# Mutations in a minibinder against an FHA domain-containing protein

Target, an FHA domain-containing protein from Flavobacteriaceae (possibly a single domain): MTLIKKKNTFKTPQMIVDDIRYGFHRITSQNNPIYSITITNTGCKTTEELRFFLTNKLFNQINKDYKNSFEKLNYLFVIEYPTKVSMGNQIPDSCDVHTHIVLETTISPQHLEYYIQTTFKNPNIHIEDITKRDDKNEYVNYLIKQKDLLTNDNYNYKISI

Starting minibinder, 63 residues: MKLPTQEEIEQIKELIETDPFARDGFDHFVRKTGNTDPEAFARMLKKFFGRMFRAIERRYKAR

Structure prediction before any mutation:
């Protein structure tokens, strides 16, 4: 039997939702603190630009600095459009995008804020410790509220475990 | 690689006692290494966390 073909790499919104739920459960089942981080006023105008700043600047810098401390960053993020844009029929080429991050780390919130402030010019930052929230499983519904806009082609989510 | 000066070490010792940012960094260092020596923390910062080391210096000067 030689007919095993690689499945189509296109993911539907529901397949992406399932990936996010699985990643969230993987991250939140760890023994370290779990943070919910919201960054607005990012200065980024596309999901691709914000994805680059998150991956290649923010998390890359933390990984570089903590390389010899064996601190592994397990995270996922979603990038969201403004509410008015998300409710419209068209996504403009440029709009203010923001992000929600779920991160498992022993790095303190003050130091996480430091890294975010050195990555973005004038961000608004909210960090919440969700390690002991009893509604954690319902929290993931907040992450997928723009689920019909989630696609790999829009660069609007990442899971790094 | 440049070691921290004695002045820099004393500044970090003071900030560990008085500044939440420096204290959080030191507490993390102690948790990961078991080493409670502030001088070892200062050496680690200067060696691996250069931008953060300078940020801590700025916090000292601004107090």

The target site comprised helical residues Q61, D65, Q110, H111, Y114 and Y115, and loop residues Y66, E71, T106, I107 and S108. All structures, and all effects on binding, were computed rather than measured. Each design was built on the best design so far and compared with it.

## K to N at position 32

With this helix 2 mutation, the binder was predicted to bind less avidly, so K32 stayed. Neither this design nor the start could be placed reliably on the target, leaving no contacts to explain the loss.

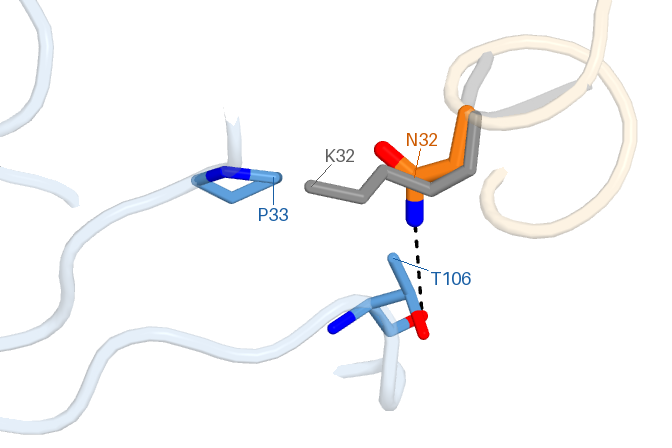
K to N at position 32 near target P33 and T106, with the old binder overlaid on the new pose (old side chain gray, new orange, target residues blue). These views use one predicted model apiece and draw its polar contacts as dashes; only those that persist from model to model count as bonds in the text.

## R to H at position 51, A to L at position 55

This helix 4 variant's predicted affinity decreased, and it was dropped. Its placement was also uncertain, and neither mutation could be blamed individually.

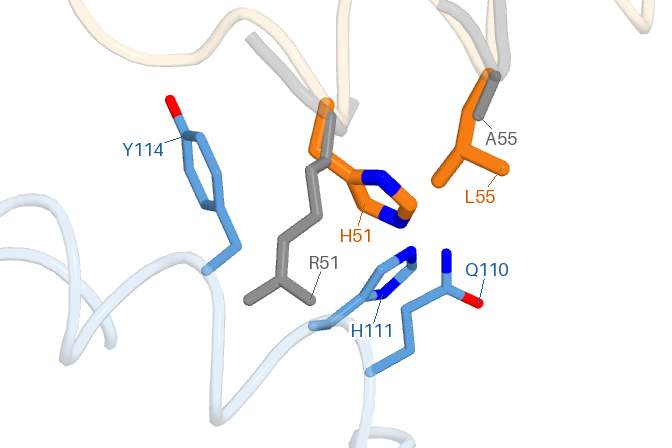
R to H at position 51 and A to L at position 55 near target Q110, H111 and Y114, with the old binder overlaid on the new pose.

## F to M at position 49

This loop mutation was predicted to be strongly favorable and was carried forward. The binder now took a well-defined position, with its M49 against target D65 and Y66. A flexible methionine may have fitted there more easily than a rigid ring.

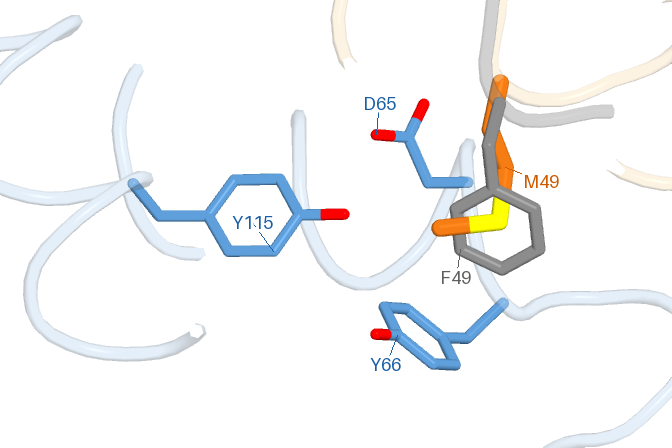
F to M at position 49 beside target D65, Y66 and Y115.

## F to N at position 48

With this helix 3 mutation, the binder was expected to bind much as before, and F48 stayed. Packing against target N68 gave way to a hydrogen bond with it, perhaps an even trade.

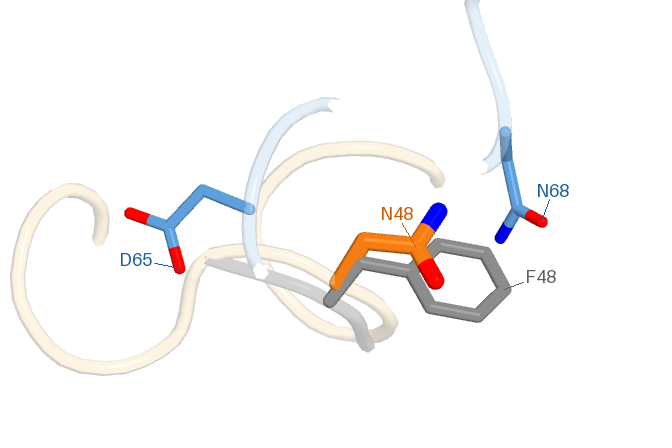
F to N at position 48 beside target D65 and N68.

## F to L at position 48

The leucine variant's computed affinity decreased, and it was set aside. Leucine rested against target N68 as phenylalanine had, so the contacts did not explain the difference.

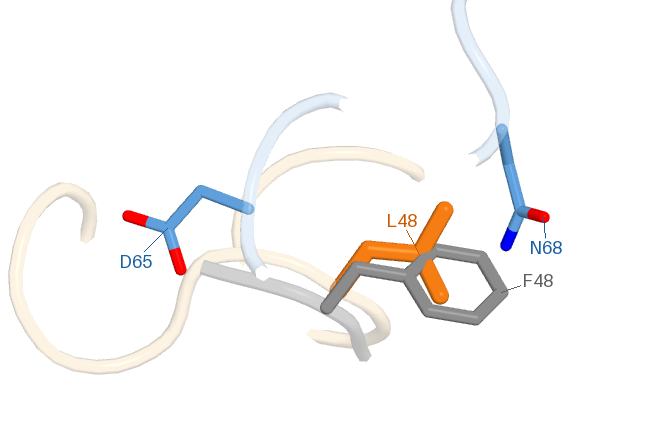
F to L at position 48 beside target D65 and N68.

## H to E at position 28, R to T at position 51

This pair was modelled as strongly unfavorable and discarded. Binder H28, in helix 2, had packed against target Y66 and T106 and hydrogen-bonded to the latter, while binder R51 had a backbone hydrogen bond with target Y114. The variant had no dependable placement, and either mutation could have been responsible.

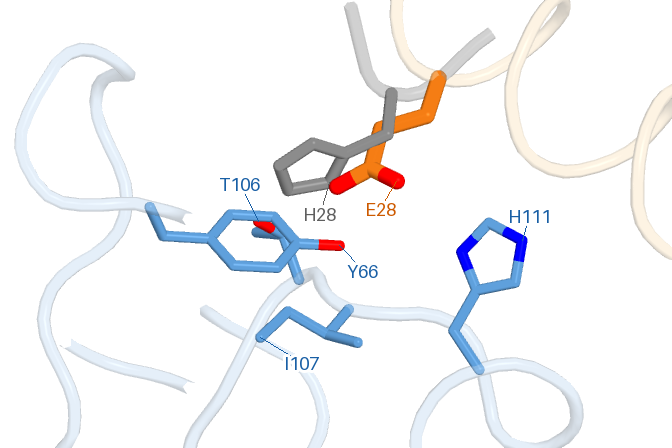
H to E at position 28 beside target Y66, T106, I107 and H111.

## P to S at position 20

With this helix 2 mutation, the binder was predicted to bind more avidly, making it the best design so far. A backbone hydrogen bond with target Q110 was replaced by one from serine. Its small hydroxyl-bearing side chain plausibly suited the glutamine amide.

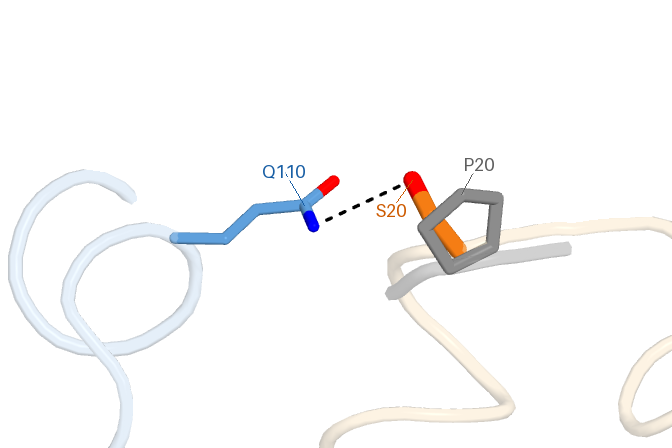
P to S at position 20 beside target Q110.

## D to Q at position 24, R to M at position 51

This variant's predicted affinity decreased sharply, and neither mutation was kept. Binder D24 had hydrogen-bonded to target S108 and Q110, and binder R51 to target Q61 and, through backbone, Y114. The variant could not be positioned reliably, perhaps because one or both polar anchors were disturbed.

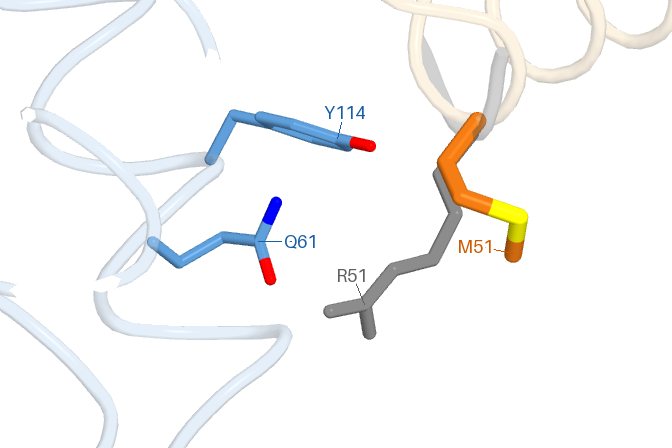
R to M at position 51 near target Q61 and Y114, with the variant overlaid on the earlier pose.

## F to N at position 48, E to L at position 57

The pair was computed to be favorable, and both mutations were carried forward. Binder position 48 went from packing against target N68 to grazing target D65, and binder F21 lost a backbone hydrogen bond with target Q110. Position 57, in helix 4, had no lasting target contact before or after.

These contacts did not explain the gain. Asparagine alone had been about neutral, which hinted at a role for leucine, a good helix former. However, that comparison preceded binder S20, and the leucine was never tested alone.

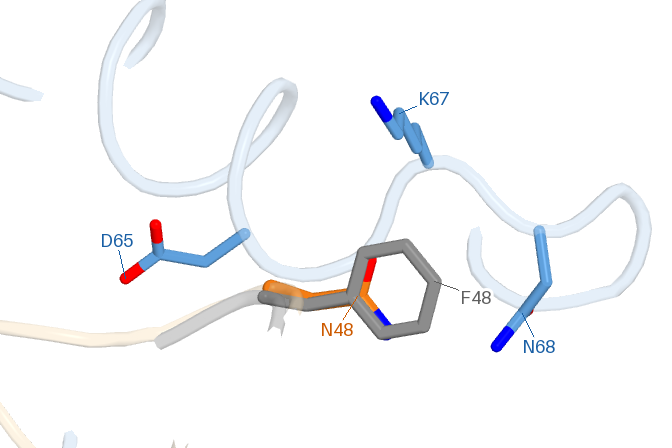
F to N at position 48 beside target D65, K67 and N68.

## H to K at position 28

With lysine here, the binder was predicted to bind far less avidly, so H28 stayed. Lysine retained histidine's partners, adding packing against target I107 and a salt bridge with target E71, but binder K32 stopped packing against target T106. The neighboring lysines may have competed for the same patch, and extra contacts did not mean a better design.

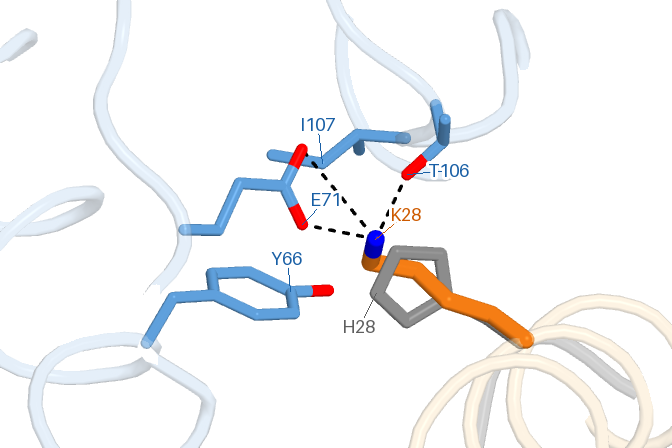
H to K at position 28 beside target Y66, E71, T106 and I107.

## M to F at position 49

This reversion's modelled affinity decreased, and methionine was retained. Both side chains lay against target D65 and Y66, suggesting that methionine's advantage came from how it fitted those partners.

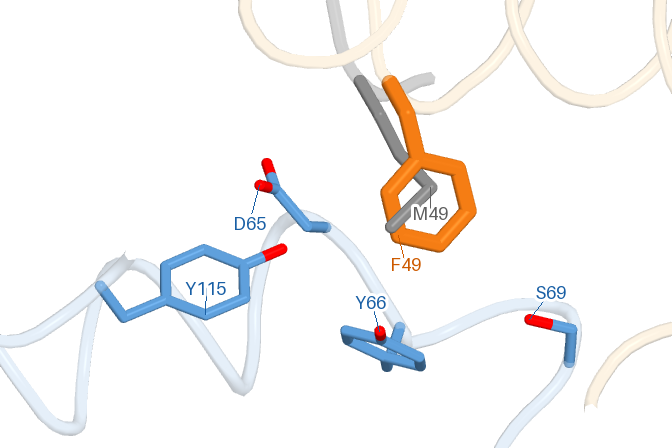
M to F at position 49 beside target D65, Y66, S69 and Y115.

## R to K at position 31

This helix 2 mutation had essentially no predicted effect and was not adopted. Both positively charged side chains only brushed target T106, so probably little was at stake.

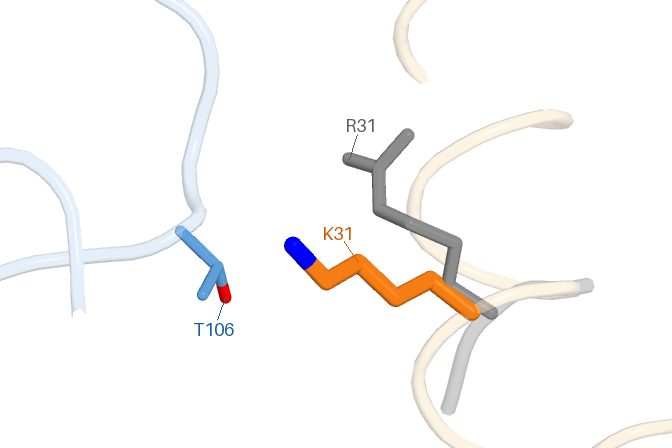
R to K at position 31 beside target T106.

## F to D at position 21

With aspartate here, the binder was expected to bind far less avidly, and F21 stayed. This helix 2 residue had nestled against target Q110, H111 and Y114, with a backbone hydrogen bond to H111. The variant's placement was uncertain, plausibly because a small charged group could not replace a ring on this partly aromatic surface.

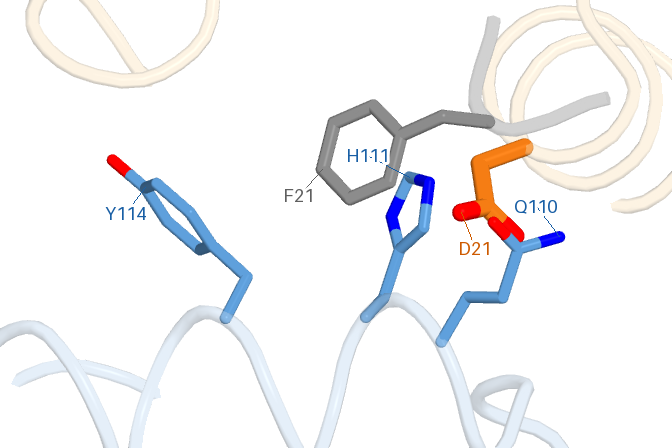
F to D at position 21 near target Q110, H111 and Y114, with the variant overlaid on the earlier pose.

## D to L at position 24

This variant's predicted affinity decreased, and it was dropped. Leucine touched target S108 and Q110 but could not supply aspartate's hydrogen bonds, a likely cause. Binder S20 also lost its bond to target Q110, and binder K32 its packing against target T106.

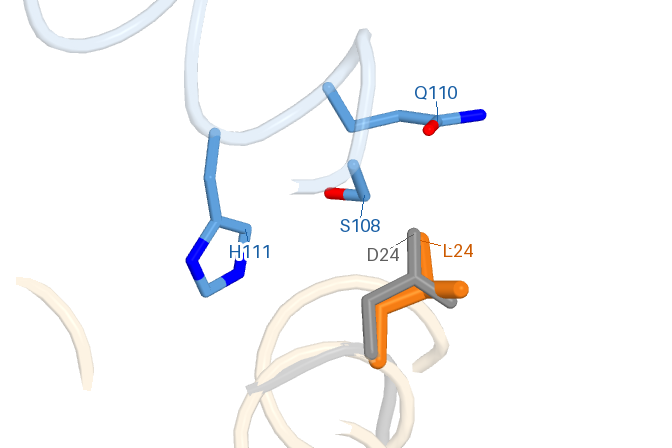
D to L at position 24 beside target S108, Q110 and H111.

## G to L at position 25

This helix 2 mutation was computed to be strongly unfavorable, so glycine stayed. Leucine pressed against target H111, which glycine had only skimmed. Binder S20 lost its hydrogen bond to target Q110, and binder D24 its bond and packing with target S108, suggesting that the bulk displaced the helix.

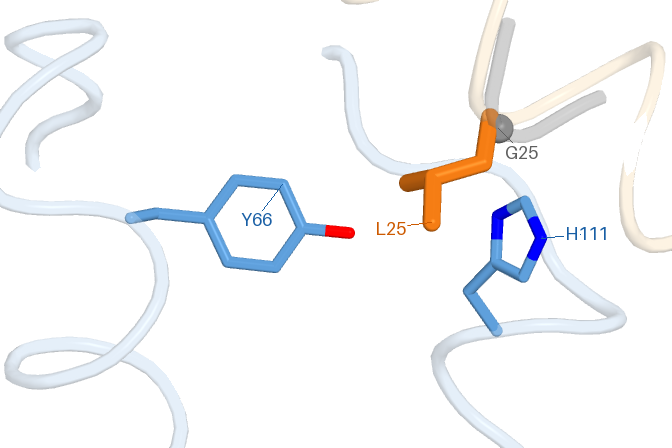
G to L at position 25 beside target Y66 and H111.

## F to H at position 21, H to D at position 28

With both mutations, the binder was predicted to bind much less avidly, and neither was kept. Binder F21 had covered target Q110, H111 and Y114, and binder H28 target Y66 and T106. No reliable arrangement emerged for the variant, and the mutations' effects could not be separated.

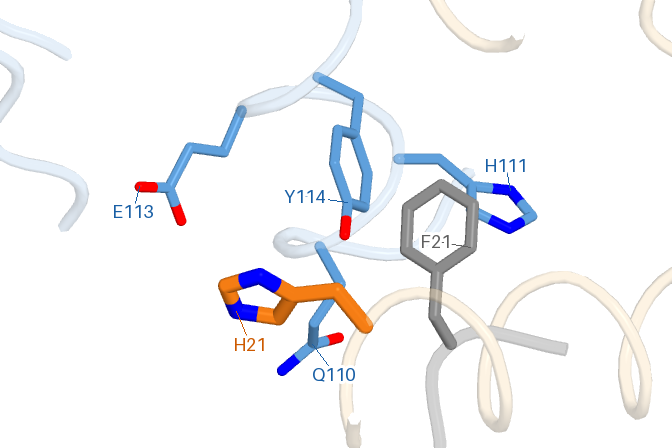
F to H at position 21 near target Q110, H111, E113 and Y114, with the variant overlaid on the earlier pose.

## D to Y at position 24

The tyrosine variant's predicted affinity decreased greatly, and aspartate stayed. Like leucine, tyrosine lay against target S108 and Q110 without hydrogen-bonding to them. Binder S20 again lost its bond to target Q110, and binder K32 its packing against target T106. The larger side chain may have deepened the penalty.

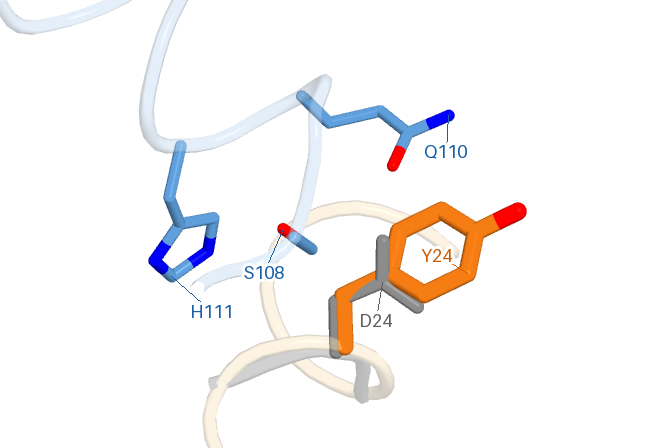
D to Y at position 24 beside target S108, Q110 and H111.

## The best design and what the target favored

The best design overall combined P to S at position 20, F to N at position 48, F to M at position 49 and E to L at position 57. Its interface was confidently modelled, and its predicted binding was far better than the start's.

Final sequence: MKLPTQEEIEQIKELIETDSFARDGFDHFVRKTGNTDPEAFARMLKKNMGRMFRAILRRYKAR

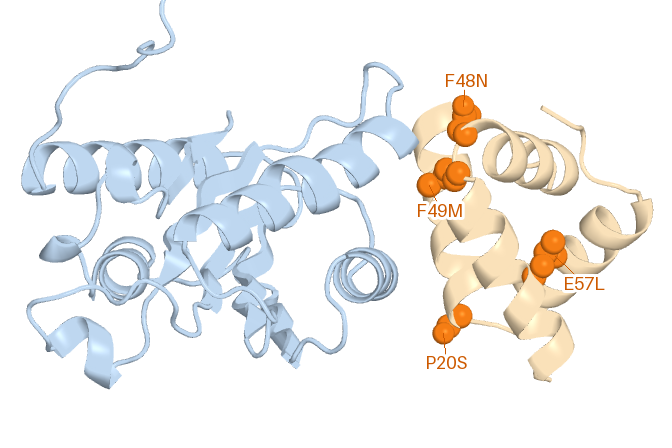
The final complex, with the target pale blue, the binder pale orange and side chains differing from the start as orange spheres.

The predictions favored an interface carried largely by binder helix 2: a small hydroxyl at position 20 for target Q110, a hydrophobic ring at 21 for target Q110, H111 and Y114, and a short hydrogen-bond acceptor at 24 for target S108 and Q110. They also favored glycine at 25, histidine at 28 against target Y66 and T106, and lysine at 32, which contacted target T106 and formed a salt bridge with target E71.

Elsewhere, flexible methionine was preferred at binder position 49, against target D65 and Y66. In helix 4, binder R51 hydrogen-bonded to target Q61, binder M52 packed against target H111, Y114 and Y115, and binder A55 against target Y114, although none was mutated alone.

The predictions argued against aspartate at binder position 21, bulky side chains at 24 or 25, lysine at 28, asparagine at 32, leucine at 48 and phenylalanine at 49. They also disfavored the mutations along helix 2 that gained packing at the expense of their neighbors' contacts.